The site on this target, a cupin type-2 domain-containing protein from Bacilli, poses a problem of mixed chemistry. Its strands expose leucine, isoleucine and valine side chains, bordered by acidic residues and by loops with polar side chains and backbone groups. A binder has to cover the nonpolar surface while keeping the polar groups either solvated or hydrogen bonded.

Target sequence: MIEKDLNQSTIFPIGEKIDNDYFVGDAYLSMLTTQSNPIGNVTFAPNARNNWHTHEGGQILLVIGGEGYYQEEGKVAQRLKAGDVVEIAAGIKHWHGAASDSWFVHLAIVRDPSKGDTTWLEPVSESQYQEANQSK

The starting design is a 67-residue helical minibinder: QNDDFTEEDREALEIFERIMEMAARVVESEDLLEQLFDLIREEAMPFFKNPDARRRFERMLRRFRRR

Structure prediction before any mutation:
Amino acid sequence: MIEKDLNQSTIFPIGEKIDNDYFVGDAYLSMLTTQSNPIGNVTFAPNARNNWHTHEGGQILLVIGGEGYYQEEGKVAQRLKAGDVVEIAAGIKHWHGAASDSWFVHLAIVRDPSKGDTTWLEPVSESQYQEANQSK
Amino acid sequence: QNDDFTEEDREALEIFERIMEMAARVVESEDLLEQLFDLIREEAMPFFKNPDARRRFERMLRRFRRR
Repeated sequence: MIEKDLNQSTIFPIGEKIDNDYFVGDAYLSMLTTQSNPIGNVTFAPNARNNWHTHEGGQILLVIGGEGYYQEEGKVAQRLKAGDVVEIAAGIKHWHGAASDSWFVHLAIVRDPSKGDTTWLEPVSESQYQEANQSK
Repeated sequence: QNDDFTEEDREALEIFERIMEMAARVVESEDLLEQLFDLIREEAMPFFKNPDARRRFERMLRRFRRR
């Protein structure tokens, strides 16, 4: 039910469309707080995903809507759904984004902001993305 | 009256409860957790137009804020 209302910002504000080179497809960000540990609400349209990246301070994803993927370099992609939690260790190269058939919404919490910002790397290629979507 | 919850209200309450449970388990900073709960309350309250759903949400939130 909540999935059907994701593009209408059903729980948290959808925010502004992300306009940078670190995302493929349509994604949106609302910074819910920037003091202490930044917390953002991130919304991905179907097929949208961020580039490969690392967080020196680590990150926590709380999935609140839709379905998407999380993948660490060298591992099989993990399909995520509302209610799932991902704890991302410092320095681990990974990406996340929507499944090809669903919007995807998650909170992103920076675990230790004193360690600096995201290090963005290369885009997730279409072939890498399609391979991830074969995970159950 | 207390059974006026829409299916959407019930599902949202369940999702909020799960989110707060997951956050409380993994967020170690009490200050950050309180900030997150304040944020959730501020964003969620206008969502619940049914008074019973709103009261249920507020009770749920209070339970998570106690230690």

All structures and changes in binding described here come from computational prediction, with nothing measured at the bench.

In the starting model, the binder's first helix lays Phe16 against the target's Ile11, and Ile19, Met22 and Val26 across the strands bearing the target's Ile60, Leu62, Ile64 and Val85. The second helix runs from the target's Asn37 and Ile39 toward its Phe12 and Pro13. Each mutant is built on, and compared with, the best design so far, which I call the current lead.

## E43R

E43R renders the binder more potent at binding the target in the prediction, and the mutant becomes the current lead. Glu43, on the second helix, rests against the target's Phe12 and Pro13, and arginine keeps the same partners. Farther along the interface, the binder's Gln35 gains a hydrogen bond to the backbone of the target's Asn37. Arginine offers a long aliphatic stem and a tip that can donate to backbone carbonyls, which may suit this loop better than a carboxylate, although the local contacts do not establish that.

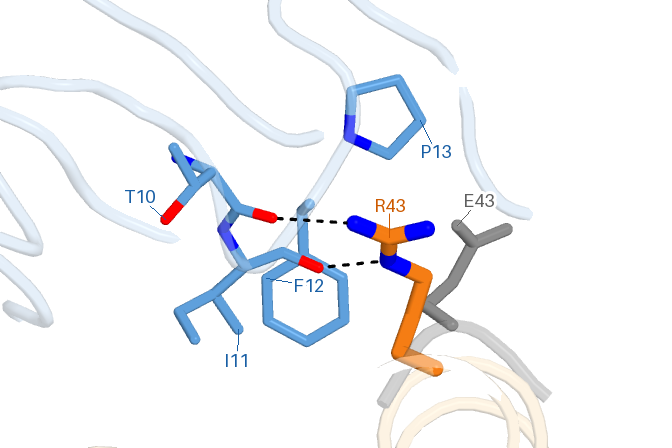
E43R beside the target's Ile11, Phe12 and Pro13, with the old side chain in gray, the new one in orange and target residues in blue. Each close-up shows one of several predicted models, with close polar atoms joined by dashes; some don't hold up in repeat predictions, and the text doesn't count them.

## F47Y

F47Y, when placed in the current lead, leaves predicted binding about where it was, and is not kept. Phe47 of the second helix leans on the target's Ile11, and so does tyrosine. The added hydroxyl finds no partner on the target and apparently costs nothing.

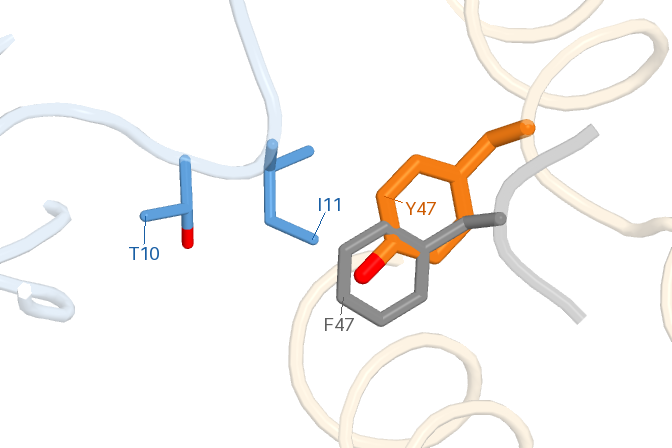
F47Y next to the target's Thr10 and Ile11.

## L32F

With L32F, the binder's modelled hold on the target is far looser, and the lead stands. The binder's Leu32, early in the second helix, nestles against the target's Asn37 and Ile109. With phenylalanine, the model cannot place the binder reliably, so there are no new contacts to read. Both side chains are hydrophobic, which points to shape: a broad, rigid ring probably does not fit where the branched leucine does.

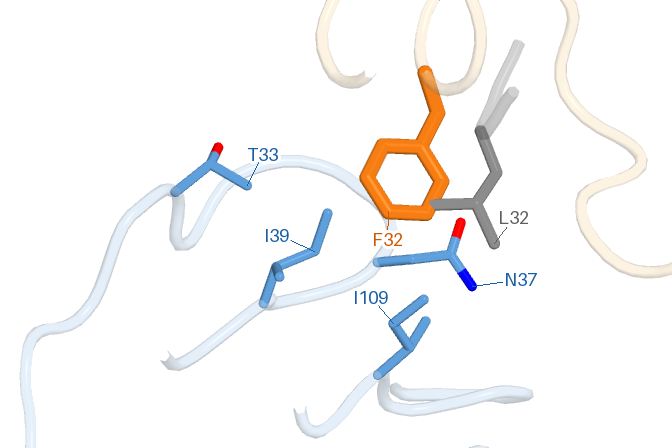
L32F among the target's Thr33, Asn37, Ile39 and Ile109.

## R43L

When it comes to R43L, predicted binding gets worse, so arginine stays. Leucine still meets the target's Phe12 and Pro13, and even adds the target's Leu32, so lost packing does not explain the result. Since arginine outperforms both glutamate and leucine, I infer that its reach, positive charge or hydrogen bond donors matter beside this loop.

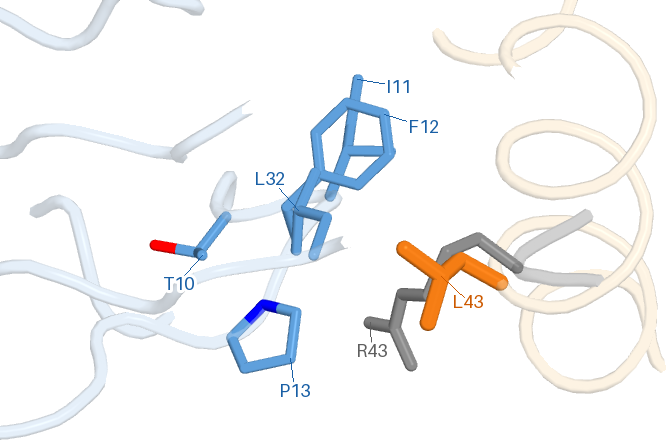
R43L with the target's Ile11, Phe12, Pro13 and Leu32.

## E11V

The effect of E11V on computed binding is negative, and it is dropped. Neither glutamate nor valine at this first-helix position makes a lasting contact with the target, so the contacts offer no explanation. Valine is β-branched and a poorer helix former, which could matter indirectly.

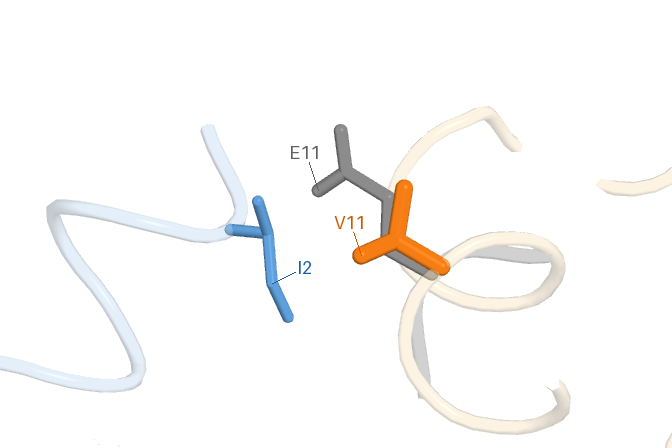
E11V near the target's Ile2, with the old binder superimposed on the new pose.

## E11N+Q35E

E11N+Q35E renders the binder neither more nor less potent by prediction, and the lead is unchanged. Asn11 stays clear of the target, as glutamate does. On the second helix, the binder's Gln35 touches the target's Thr33 and hydrogen bonds to the backbone of its Asn37. Glutamate keeps the Thr33 contact and instead hydrogen bonds to Thr33 and Ser36, whose hydroxyls are natural partners for a carboxylate. This looks like an even trade, though the two substitutions could be offsetting each other. Asparagine is also a poor helix former, which weakens that explanation for E11V.

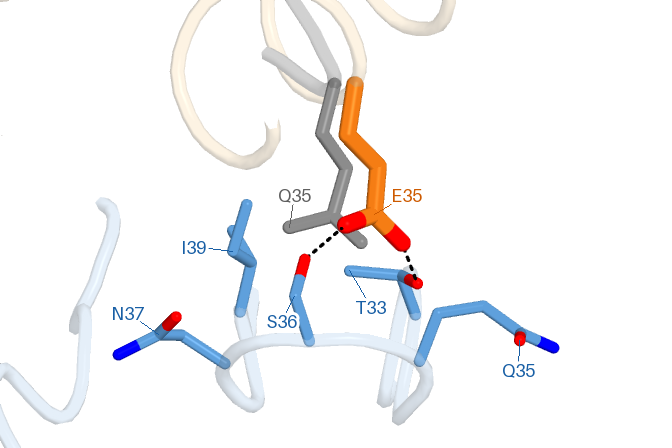
Q35E beside the target's Thr33, Ser36 and Asn37.

## F16E

F16E, introduced into the current lead, shifts predicted binding very unfavorably and is set aside. Phe16 on the first helix covers the target's Ile11, whereas the glutamate mutant has no trustworthy bound arrangement. A charge beside an isoleucine gives up hydrophobic burial and is costly to desolvate. The ring may also help hold the binder's own helices together.

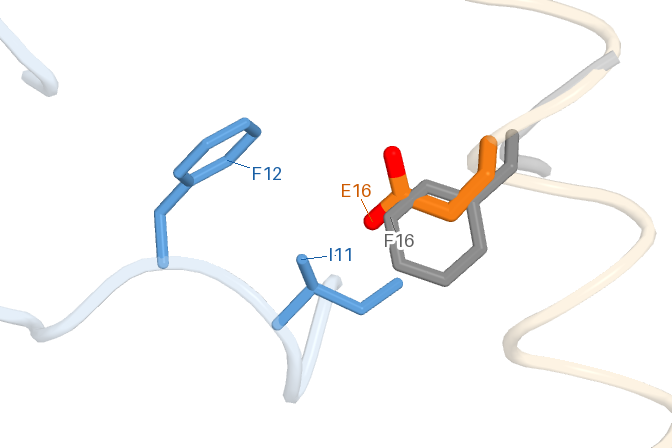
F16E facing the target's Ile11 and Phe12.

## E11K+A23I

For E11K+A23I, the predicted hold on the target is looser, and neither substitution is kept. Lys11 has no stable partner on the target. Ala23, also on the first helix, only grazes the target's Leu62, and isoleucine makes full contact with it. The binder's Leu36 also reaches the target's Ile109, and the binder's Gln35 bonds to the backbone of the target's Gln35. These gains do not account for a loss. Crowding at position 23 or the charge reversal at 11 could be responsible, and this mutant cannot separate them.

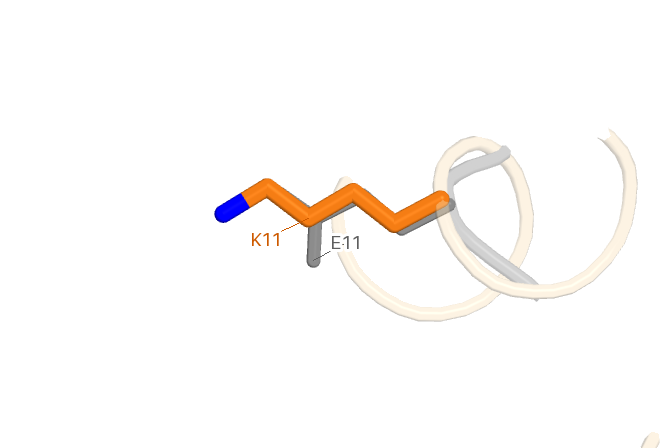
E11K, with the old binder superimposed on the new pose and no target residue near enough to draw.

## F47T

As for F47T, computed binding stays about where it was, and the lead keeps its phenylalanine. The small, polar threonine no longer holds the contact with the target's Ile11, at no evident cost. Taken with F47Y, this suggests that the ring at position 47 contributes little. Phe16 touches the same target residue, so a contact alone says little about importance.

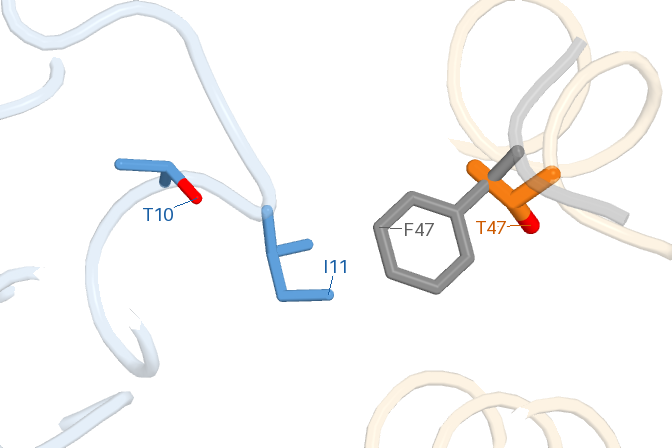
F47T with the target's Thr10 and Ile11.

## I15L+L32K

The predicted effect of I15L+L32K on binding is strongly negative, and the pair is discarded. In the lead, Ile15 of the first helix touches the target's Leu6 and Ile11, while the binder's Leu32 sits against the target's Asn37 and Ile109. The mutant's placement is too uncertain to interpret. I suspect the lysine, which would bring a charge against Ile109 at a position already sensitive to phenylalanine, but I15L is not tested alone and may share the blame.

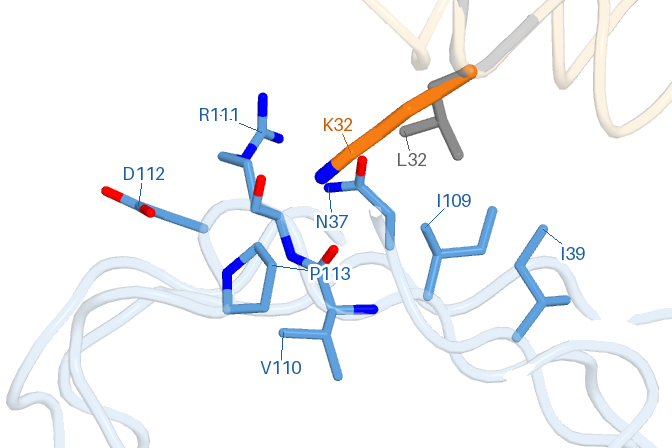
L32K near the target's Asn37, Ile39, Ile109 and Arg111, with the mutant superimposed on the earlier design's pose.

## R25K+Q35K

R25K+Q35K renders the binder less potent in the model, so the lead remains. Arg25 on the first helix just brushes the target's Gly83 and Val85, and lysine loses even that. Lys35 still lies against the target's Thr33 but lacks glutamine's hydrogen bond to the Asn37 backbone. It may therefore be paying to desolvate a charge with nothing in return, though either substitution could cause the decline.

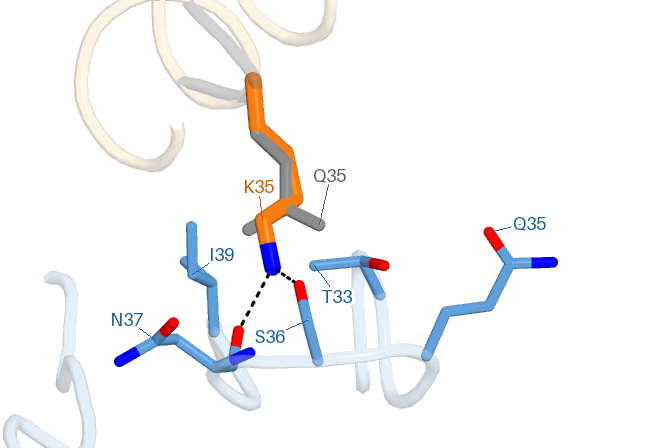
Q35K beside the target's Thr33, Ser36 and Asn37.

## Q35L+F47I

Q35L+F47I, when placed in the current lead, favorably shifts predicted binding, and both substitutions are carried forward. Leu35 gives up glutamine's contact with the target's Thr33 and its bond to the Asn37 backbone, settling instead on the target's Ile39. Ile47 keeps phenylalanine's contact with the target's Ile11. Elsewhere, the binder's Met22 picks up the target's Val63, and Arg43 picks up Ile11. Burying leucine against isoleucine plausibly repays the loss of a hydrogen bond for which water competes. The tolerance of position 47 makes Leu35 the likelier contributor, but neither substitution is isolated.

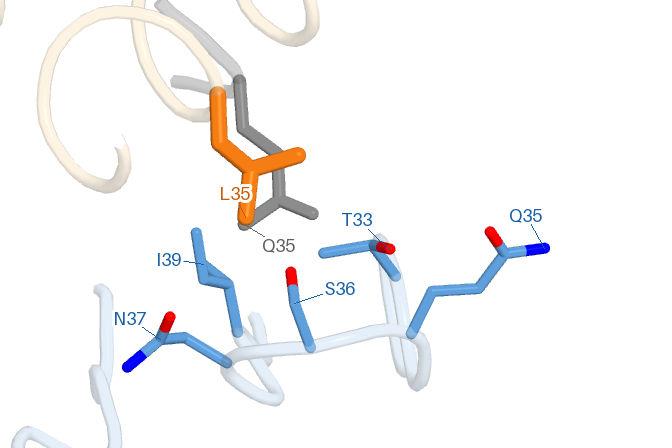
Q35L among the target's Thr33, Asn37 and Ile39.

## R18L+A23G

With R18L+A23G, the computed hold on the target is tighter, and this mutant takes over as the current lead. Both positions are on the first helix. Arg18 lies against the target's Gly83, and leucine covers both Gly83 and Ala82, a flat patch suited to a nonpolar side chain. Gly23 loses alanine's faint contact with the target's Leu62. Meanwhile the binder's Ile19 reaches the target's Leu107, and Leu35 meets its Asn37. Removing the methyl might let the helix settle closer, consistent with the decline in the mutant carrying Ile23. Glycine usually destabilizes helices, however, and it could simply be riding along with Leu18.

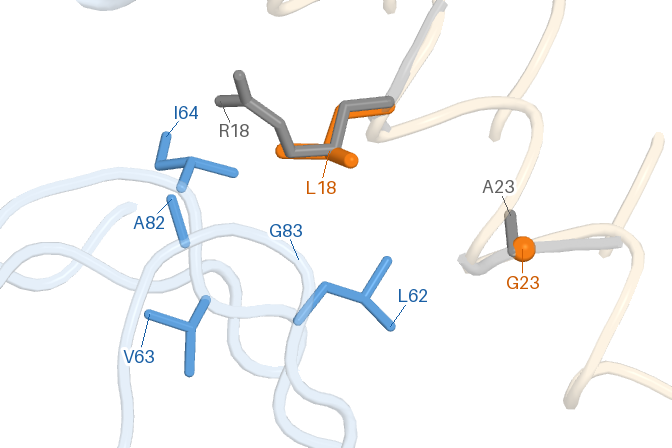
R18L+A23G opposite the target's Leu62, Ile64, Ala82 and Gly83.

## M22E

When it comes to M22E, modelled binding gets worse, and methionine is retained. From the middle of the first helix, Met22 spreads over the target's Leu62, Val63, Gly83 and Val85. Glutamate keeps only Val85, and a new contact between the binder's Arg43 and the target's Pro13 does not compensate. A flexible, nonpolar side chain can mould itself to these strands, whereas a carboxylate probably prefers water and may be repelled by the target's nearby Asp84.

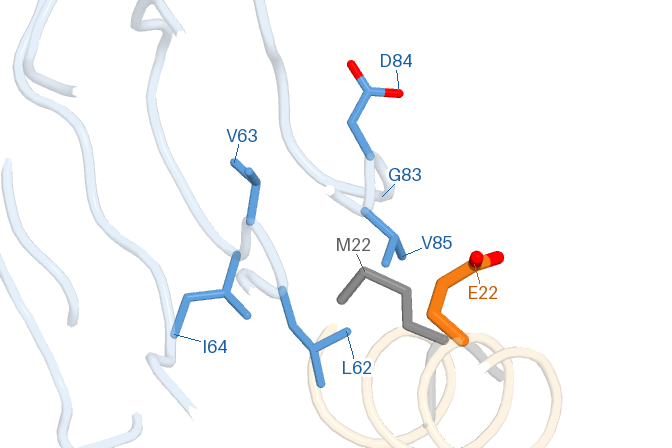
M22E over the target's Leu62, Val63, Gly83, Asp84 and Val85.

## P46K

The effect of P46K on predicted binding is positive, and it joins the current lead. Neither proline nor lysine at this second-helix position makes persistent contact with the target. The gains appear elsewhere, with the binder's Leu39 against the target's Thr33 and Arg43 against its Pro13. Proline lacks a backbone NH and distorts helices, so replacing it may let this helix present its interface residues better. That is an inference, and the lysine's charge could also contribute.

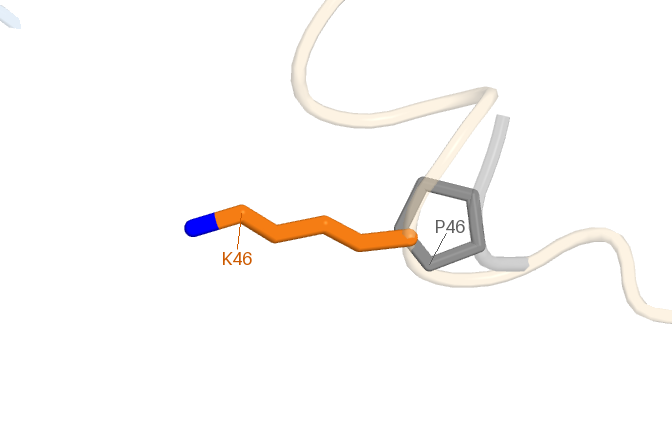
P46K, with no target residue close enough to be drawn.

## L32S

L32S renders the binder less potent by prediction, and leucine stays. Serine hydrogen bonds to the target's Asn37 but gives up the packing of the binder's Leu32 against Asn37 and Ile109. The binder's Leu36 gains contact with the target's Ile39, evidently too little to compensate. The damage is milder than with phenylalanine or the lysine-containing pair, albeit in a different lead. Together these results suggest a space that calls for a medium-sized aliphatic side chain.

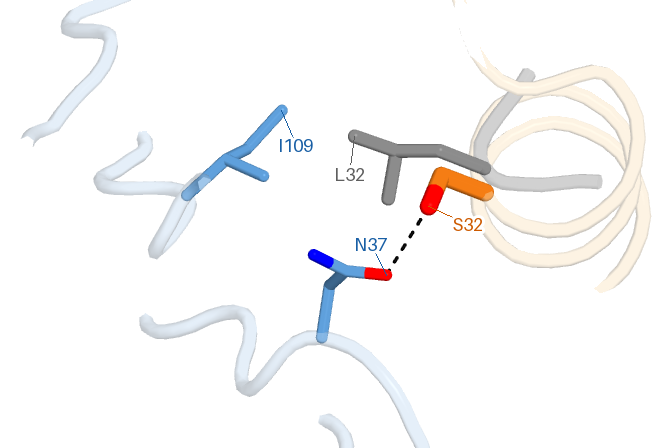
L32S next to the target's Asn37 and Ile109.

## The best design

The best design overall carries R18L+A23G+Q35L+E43R+P46K+F47I: QNDDFTEEDREALEIFELIMEMGARVVESEDLLELLFDLIRERAMKIFKNPDARRRFERMLRRFRRR

Its predicted binding is far better than that of the starting design, and its interface is modelled with confidence. In this model, the binder's Arg43 hydrogen bonds to the backbone of the target's Ile11, supporting the idea that its polar tip matters.

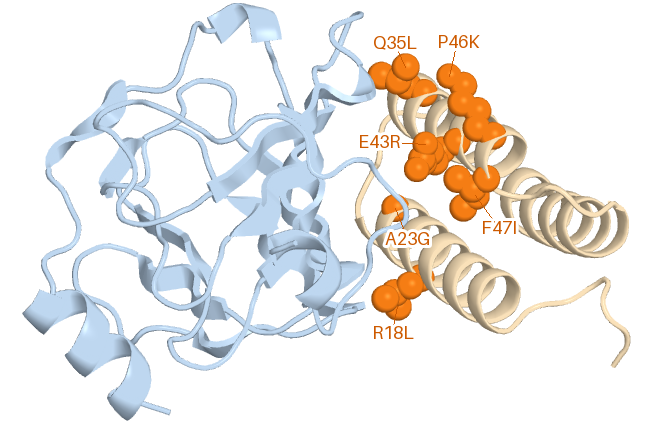
The whole final complex, with the target in pale blue, the binder in pale orange and the side chains that differ from the start as orange spheres.

## What this target wants

The predictions favor a largely hydrophobic face built from two helices. The best-supported binder positions are Phe16 on the target's Ile11, Met22 across its Leu62, Gly83 and Val85, and Leu32 against its Asn37 and Ile109. The binder's Ile15, Ile19, Val26 and Leu39 complete the nonpolar surface, though none is varied alone.

Leucine at binder position 18, over the target's Ala82 and Gly83, and at 35, against its Ile39, is favored on the evidence of paired substitutions only, as is glycine at 23. Beside the target's loop from Ile11 to Pro13, the predictions prefer arginine at binder position 43, combining packing with a backbone hydrogen bond. They prefer lysine to proline at 46, while position 47 is permissive.

They disfavor acidic side chains at binder positions 16 and 22, an aromatic or small polar residue at 32, and, for reasons the contacts leave open, valine at 11. Lysine at 32 or 35 and bulk at 23 are suspect but never isolated. Added contacts do not guarantee better predicted binding here; shape and chemistry have to match the patch being covered.